User: The target is the bacterial UPF0235 protein COW52_07215: MFEFISKEDERGVTLKVRVQPGASRDEIIGVVEGALRIRLTSPPVEGAANKRCIRFLSKKLRIAQSRISILRGERSREKILRVQGLTSGEVRDRLSI

The starting binder is a nanobody, numbered sequentially: DVQLVESGGGSVQAGGSLRLSCAASGRISSLGAMAWFRQAPGKEREFVVAIILRFGFPSYADSVKGRFTISVDNAKDTVYLQMNSLKPEDTAVYYCAASRLYNLSEGAFKYWGLGTQVTVSS

Backbone model:
Amino acid sequence: MFEFISKEDERGVTLKVRVQPGASRDEIIGVVEGALRIRLTSPPVEGAANKRCIRFLSKKLRIAQSRISILRGERSREKILRVQGLTSGEVRDRLSI
Amino acid sequence: DVQLVESGGGSVQAGGSLRLSCAASGRISSLGAMAWFRQAPGKEREFVVAIILRFGFPSYADSVKGRFTISVDNAKDTVYLQMNSLKPEDTAVYYCAASRLYNLSEGAFKYWGLGTQVTVSS
């Protein structure tokens, strides 16, 4: 599977995300190896990256943080996220991917 | 519209090296990604390597890791593929491709060169 969106239905999309904590800036790197790769300024400490990830994507996607949840990988840099209320096209457009 | 021109192909014996070049007609700083694909006779086109240009972030196919290196010269709007330790199975037409998106999936690449032949003899 070469696509970072693993599921889409009428309520939203499920994303594969790979997080790099400890960066100098929050950044969308791009779609790499089937995952949305992002860099975050959070320390490389469990939990901190999760909060930063949700906040950053909320800002980039222009949706409330409550519409973004982690389905899998809370303790991993490779995460499966659920984004409610957007289509796959809207996600790609807002992230330029 | 982006035009891509490959060069540097040729014939070499197994174990040898070649360096491919891909010159873009515009500023590569306006592109999101560039890639090399290859196609051997009778086979489907396959991914070799791609790079997110802004960050210099590459992704290599397993079959070429450690032997091939992609590099970027922004001043010359050119991407290179250094191919070392070449094997007969590397024989193919090599294509340069580009995308305006930060996406290394094959479907994201909309601009393609005409290709350059690489032949590796045993």

Advisor: All structures and binding changes here come from prediction, not measurement.

User: The first round is L101R, in the binder's CDR3, where leucine touches target I97. Your verdict: a help, a hindrance, or neither?

Advisor: A predicted help, so this becomes the parent sequence. Arginine keeps that contact and adds target S96, a hydrogen bond to R92's backbone and a salt bridge with D93. Its length and charge probably suit this helix.

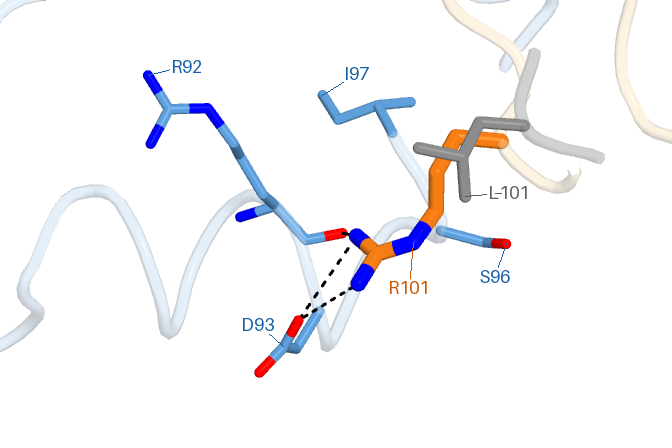
L101R (old side chain gray, new orange) with target R92, D93, S96 and I97 (blue). Only one of the repeated predictions is pictured each time, with dashes for its possible hydrogen bonds; the discussion ignores those that don't recur across predictions.

User: In CDR2, S59 hydrogen-bonds to target E33. In CDR3, L104 pairs backbones with target V31 and touches V32. Is binding lower or higher after S59V/L104P?

Advisor: Much lower, by prediction, with no reliable placement on the target. Valine lacks serine's hydroxyl and proline lacks a backbone NH, so either swap could break a hydrogen bond.

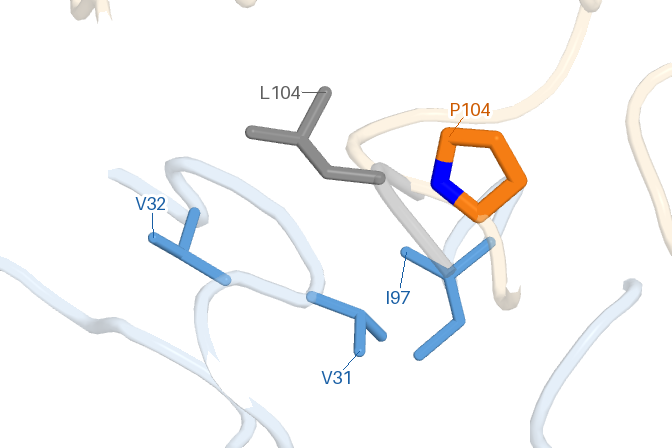
L104P overlaid on the parent's pose, with target V31, V32 and I97.

User: F55 in CDR2 rests against target E27 and I29, and R101 bridges to target D93. What's F55L/R101S likely to do to binding?

Advisor: Likely diminish it greatly. No dependable pose emerges. Serine cannot form the salt bridge, a plausible cause, though the swaps aren't separated.

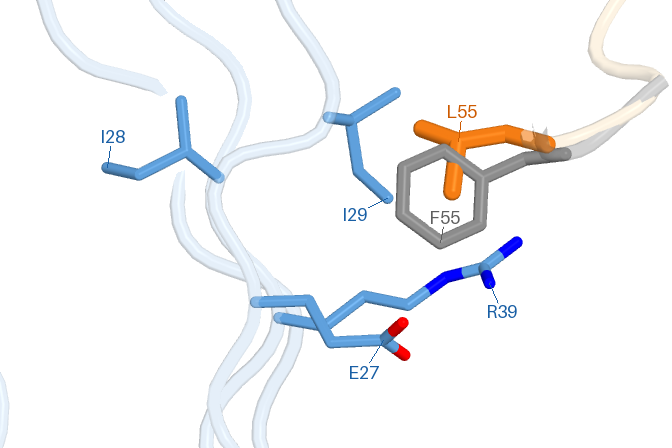
F55L overlaid on the parent's pose, with target E27, I29 and R39.

User: F57 in CDR2 contacts target I29, V32 and R37, while R100 in CDR3 grazes target S96. Does F57Y/R100Y help, hinder, or neither?

Advisor: It's predicted to hinder badly. Y57 hydrogen-bonds to target R37 but leaves V32, and Y100 makes no lasting contact. Losing nonpolar contact may matter, but either swap could be responsible.

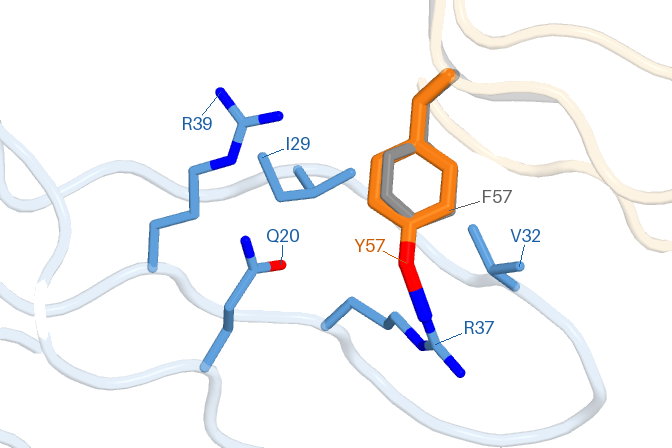
F57Y with target I29, V32 and R37.

User: Y102 in CDR3 pairs backbones with target V31 and S96, and leans against S96. Is binding lower or higher after Y102F?

Advisor: Neither; essentially the same in the prediction, so the parent sequence stays. Phenylalanine keeps those contacts, suggesting the hydroxyl is dispensable.

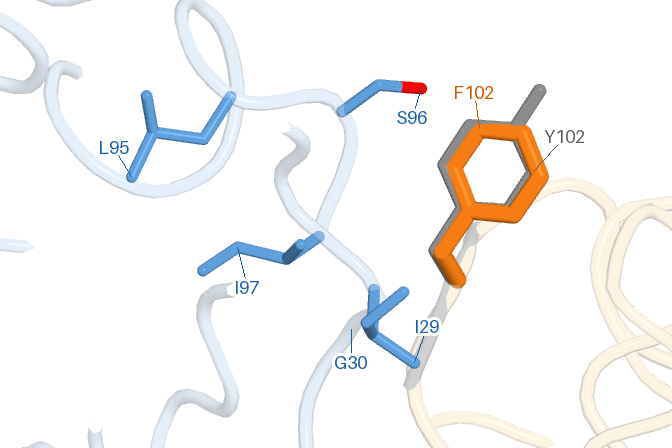
Y102F with target G30, L95 and S96.

User: What's L104H likely to do, replacing the leucine beside target V31 and V32?

Advisor: Likely weaken binding sharply, leaving no trustworthy pose. A polar ring probably fits poorly against target V32 and may disrupt the backbone pairing.

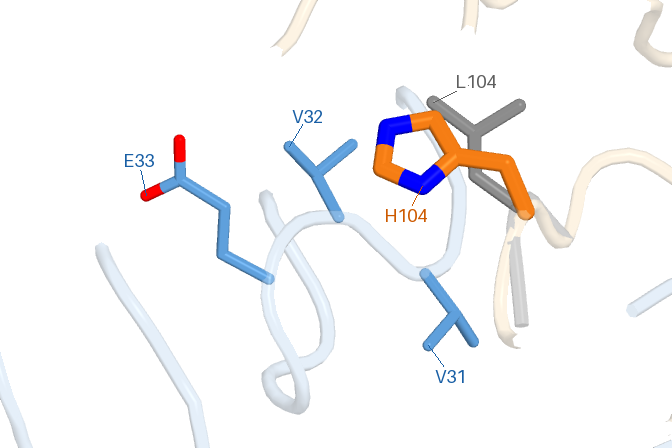
L104H overlaid on the parent's pose, with target V31, V32 and E33.

User: Y102 lies against target S96, while E106 in CDR3 has no stable target contact. What's your verdict on Y102F/E106P?

Advisor: A predicted help, and both swaps enter the parent sequence. F102 keeps the same contacts, P106 stays clear of the target, and binder S59 now nestles against target E33. Since Y102F alone is neutral, proline probably supplies the gain, perhaps by stiffening the loop.

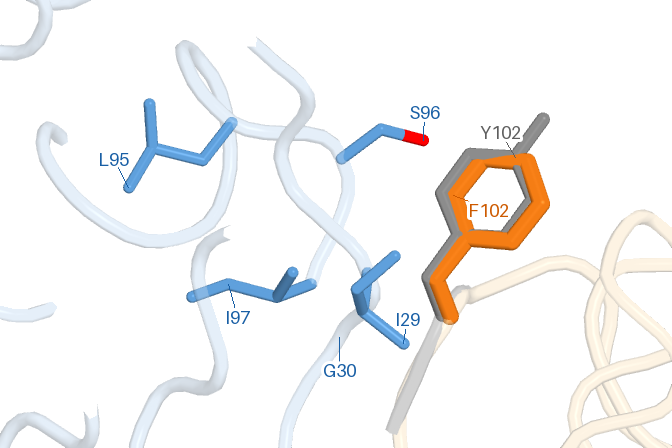
Y102F with target G30, L95 and S96.

User: F57 covers target I29, V32 and R37, and P106 has no regular partner. Is binding lower or higher after F57D/P106M?

Advisor: Predicted to be far lower. D57 forms a salt bridge with target R37 but gives up the ring's contacts, and binder S59 no longer nestles against target E33. M106 finds no partner. Lost hydrophobic cover or a looser loop could explain it.

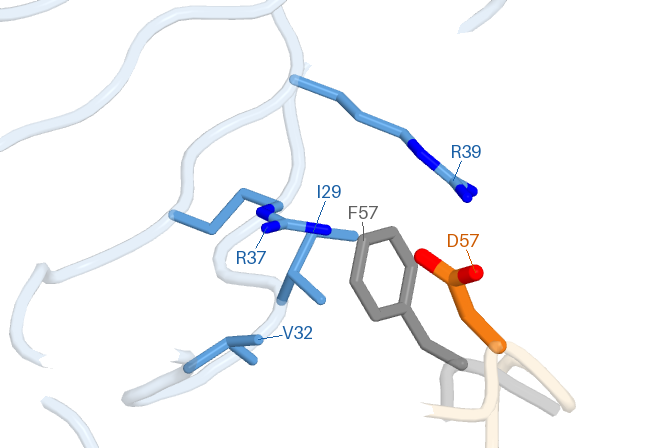
F57D with target I29, V32 and R37.

User: What's R101N/P106V likely to do? R101 engages target R92, D93, S96 and I97, while P106 stays off the target.

Advisor: Likely reduce binding severely, with no credible pose. Asparagine is too short and uncharged to replace arginine, though losing proline may also contribute.

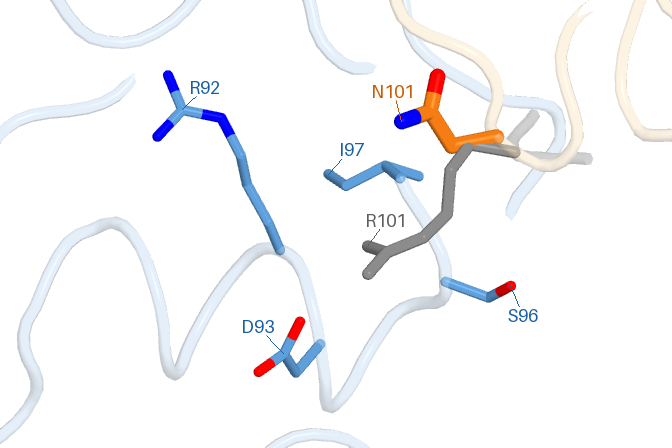
R101N overlaid on the parent's pose, with target R92, D93 and S96.

User: N103 in CDR3 touches target V31 and hydrogen-bonds to I97's backbone; F57 meets target I29, V32 and R37. Is F57Y/N103W a help, a hindrance, or neither?

Advisor: A major hindrance, as modelled. Y57 adds a hydrogen bond to target R37, and W103 reaches target F2, F4 and R92 but loses the I97 bond. Binder R101 loses its bonds to target R92 and D93, and sits near R92's positive charge. Tryptophan's bulk may displace the loop.

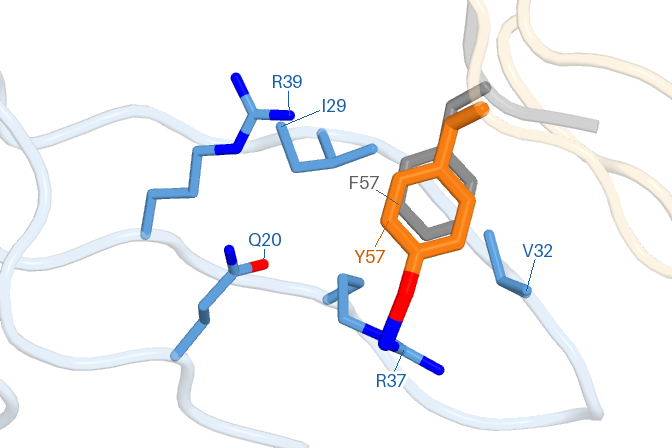
F57Y with target I29, V32 and R37.

User: Binder F57 and L104 both touch target V32. Is binding lower or higher after F57Y/L104V?

Advisor: Much lower, the prediction says. Both positions keep their partners, Y57 hydrogen-bonds to target R37, and binder I52 reaches target V32. These contacts don't explain the drop.

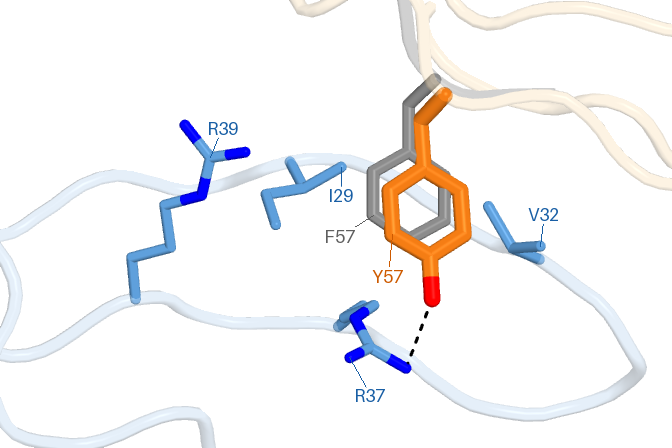
F57Y with target I29, V32 and R37.

User: F55 lies against target E27 and I29, and A108 in CDR3 has no consistent contact. What's F55S/A108R likely to do?

Advisor: Likely enhance binding, so both join the parent sequence. S55 only brushes target E27, I29 and R39, while binder I52 now contacts I29, perhaps compensating for the ring. R108 sits near target R92, a like charge, so the contacts don't clearly explain the gain or credit either swap.

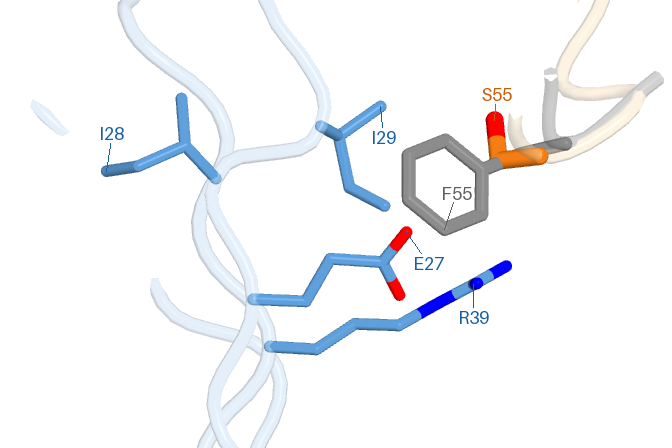
F55S with target E27, I29 and R39.

User: N103 touches target V31 and bonds to I97's backbone. Your verdict on N103Y?

Advisor: A large predicted hindrance. Tyrosine hydrogen-bonds to target E3 and touches F4, V31 and I97, but the I97 bond disappears. Binder R101 also loses its hold on target R92, D93 and S96. As with tryptophan, a big ring seems to unsettle this neighbor.

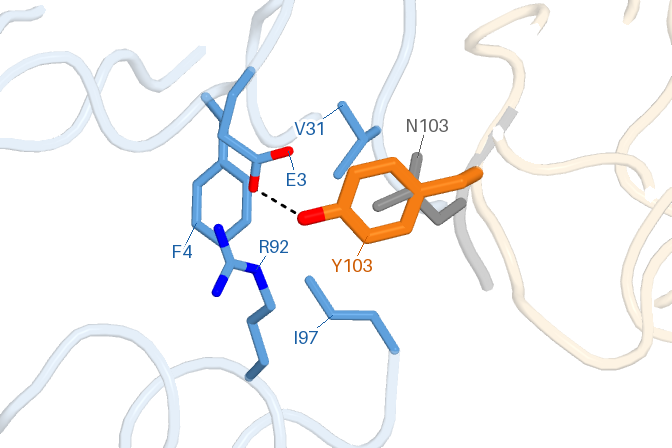
N103Y with target E3, F4, V31 and I97.

User: N103 and L104 together hold target V31, V32 and I97. Is binding lower or higher after N103F/L104Y?

Advisor: Far lower in the model, which finds no convincing pose. Two large rings may crowd the target strand, and phenylalanine cannot make asparagine's side-chain hydrogen bond.

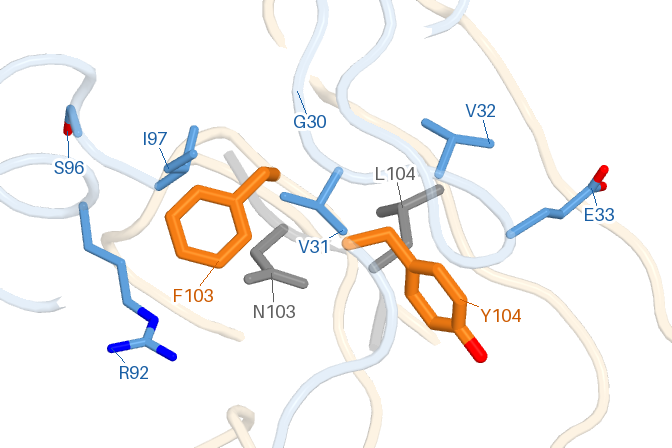
N103F/L104Y overlaid on the parent's pose, with target V31, V32 and I97.

User: F102 pairs with target V31 and S96, and N103 bonds to target I97. What's F102R/N103S likely to do?

Advisor: Likely diminish binding substantially. R102 keeps the V31 pairing and hydrogen-bonds to the backbones of target I28, L95 and S96, but S103 merely skims V31. Binder R54, S59 and R101 lose hydrogen bonds to target I28, E33 and R92, respectively. Either swap may shift the fit.

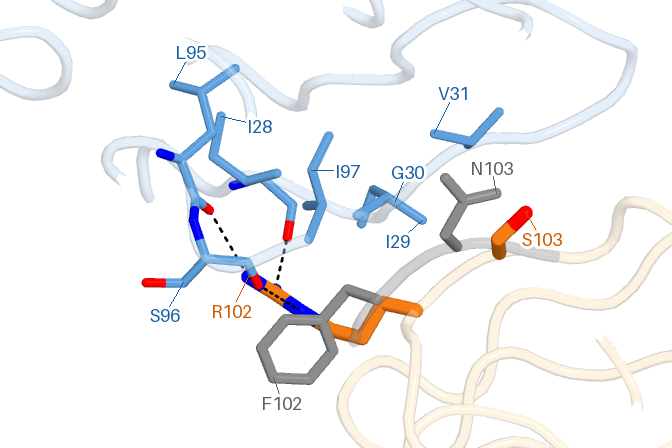
F102R/N103S with target I28, V31, L95 and S96.

User: S105 in CDR3 touches target F2. Does S105T help, hinder, or neither?

Advisor: Neither, really, by prediction, so the parent sequence stands. Threonine touches target E3 instead, apparently an even trade.

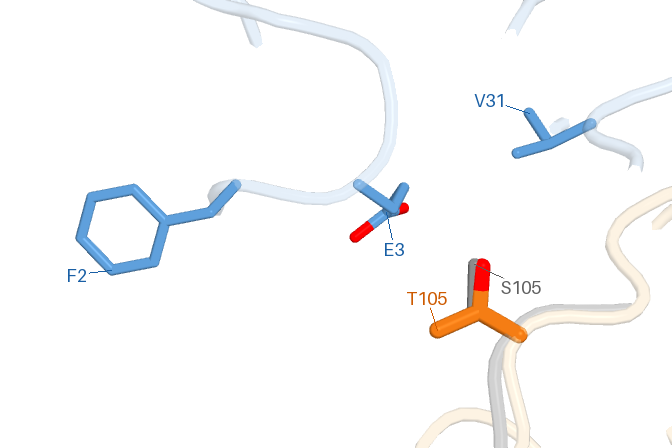
S105T with target F2, E3 and V31.

User: Which design is best overall?

Advisor: The one carrying F55S/L101R/Y102F/E106P/A108R, predicted to bind far better than the start, with a confidently modelled interface: DVQLVESGGGSVQAGGSLRLSCAASGRISSLGAMAWFRQAPGKEREFVVAIILRSGFPSYADSVKGRFTISVDNAKDTVYLQMNSLKPEDTAVYYCAASRRFNLSPGRFKYWGLGTQVTVSS

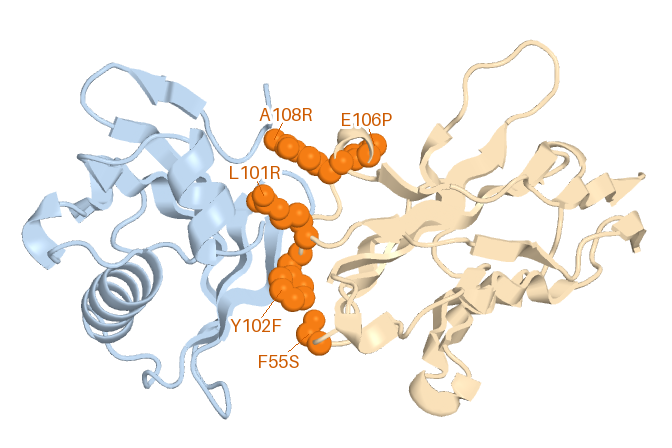
The final complex, target pale blue and binder pale orange, with changed side chains as orange spheres.

User: What does this target want from a binder?

Advisor: The predictions favor a CDR3 that pairs backbones with target V31 through positions 102 and 104. They favor arginine at 101 for target D93, phenylalanine or tyrosine at 102 against S96, asparagine at 103 for I97's backbone, and leucine at 104 against V32. Serine or threonine suits 105, and proline seems useful at 106.

In CDR2, the best design sets F57 against target I29, V32 and R37, supported by binder I52, with binder R54 and S59 hydrogen-bonding to target I28 and E33. Serine at 55 and arginine at 108 are favored as a pair.

The predictions argue against large rings at 103 and histidine at 104. Other replacements at 104, short residues at 101, and tyrosine or aspartate at 57 also fare poorly, though only in combined swaps. New contacts seem a poor bargain when they cost R101 its hold on the target helix.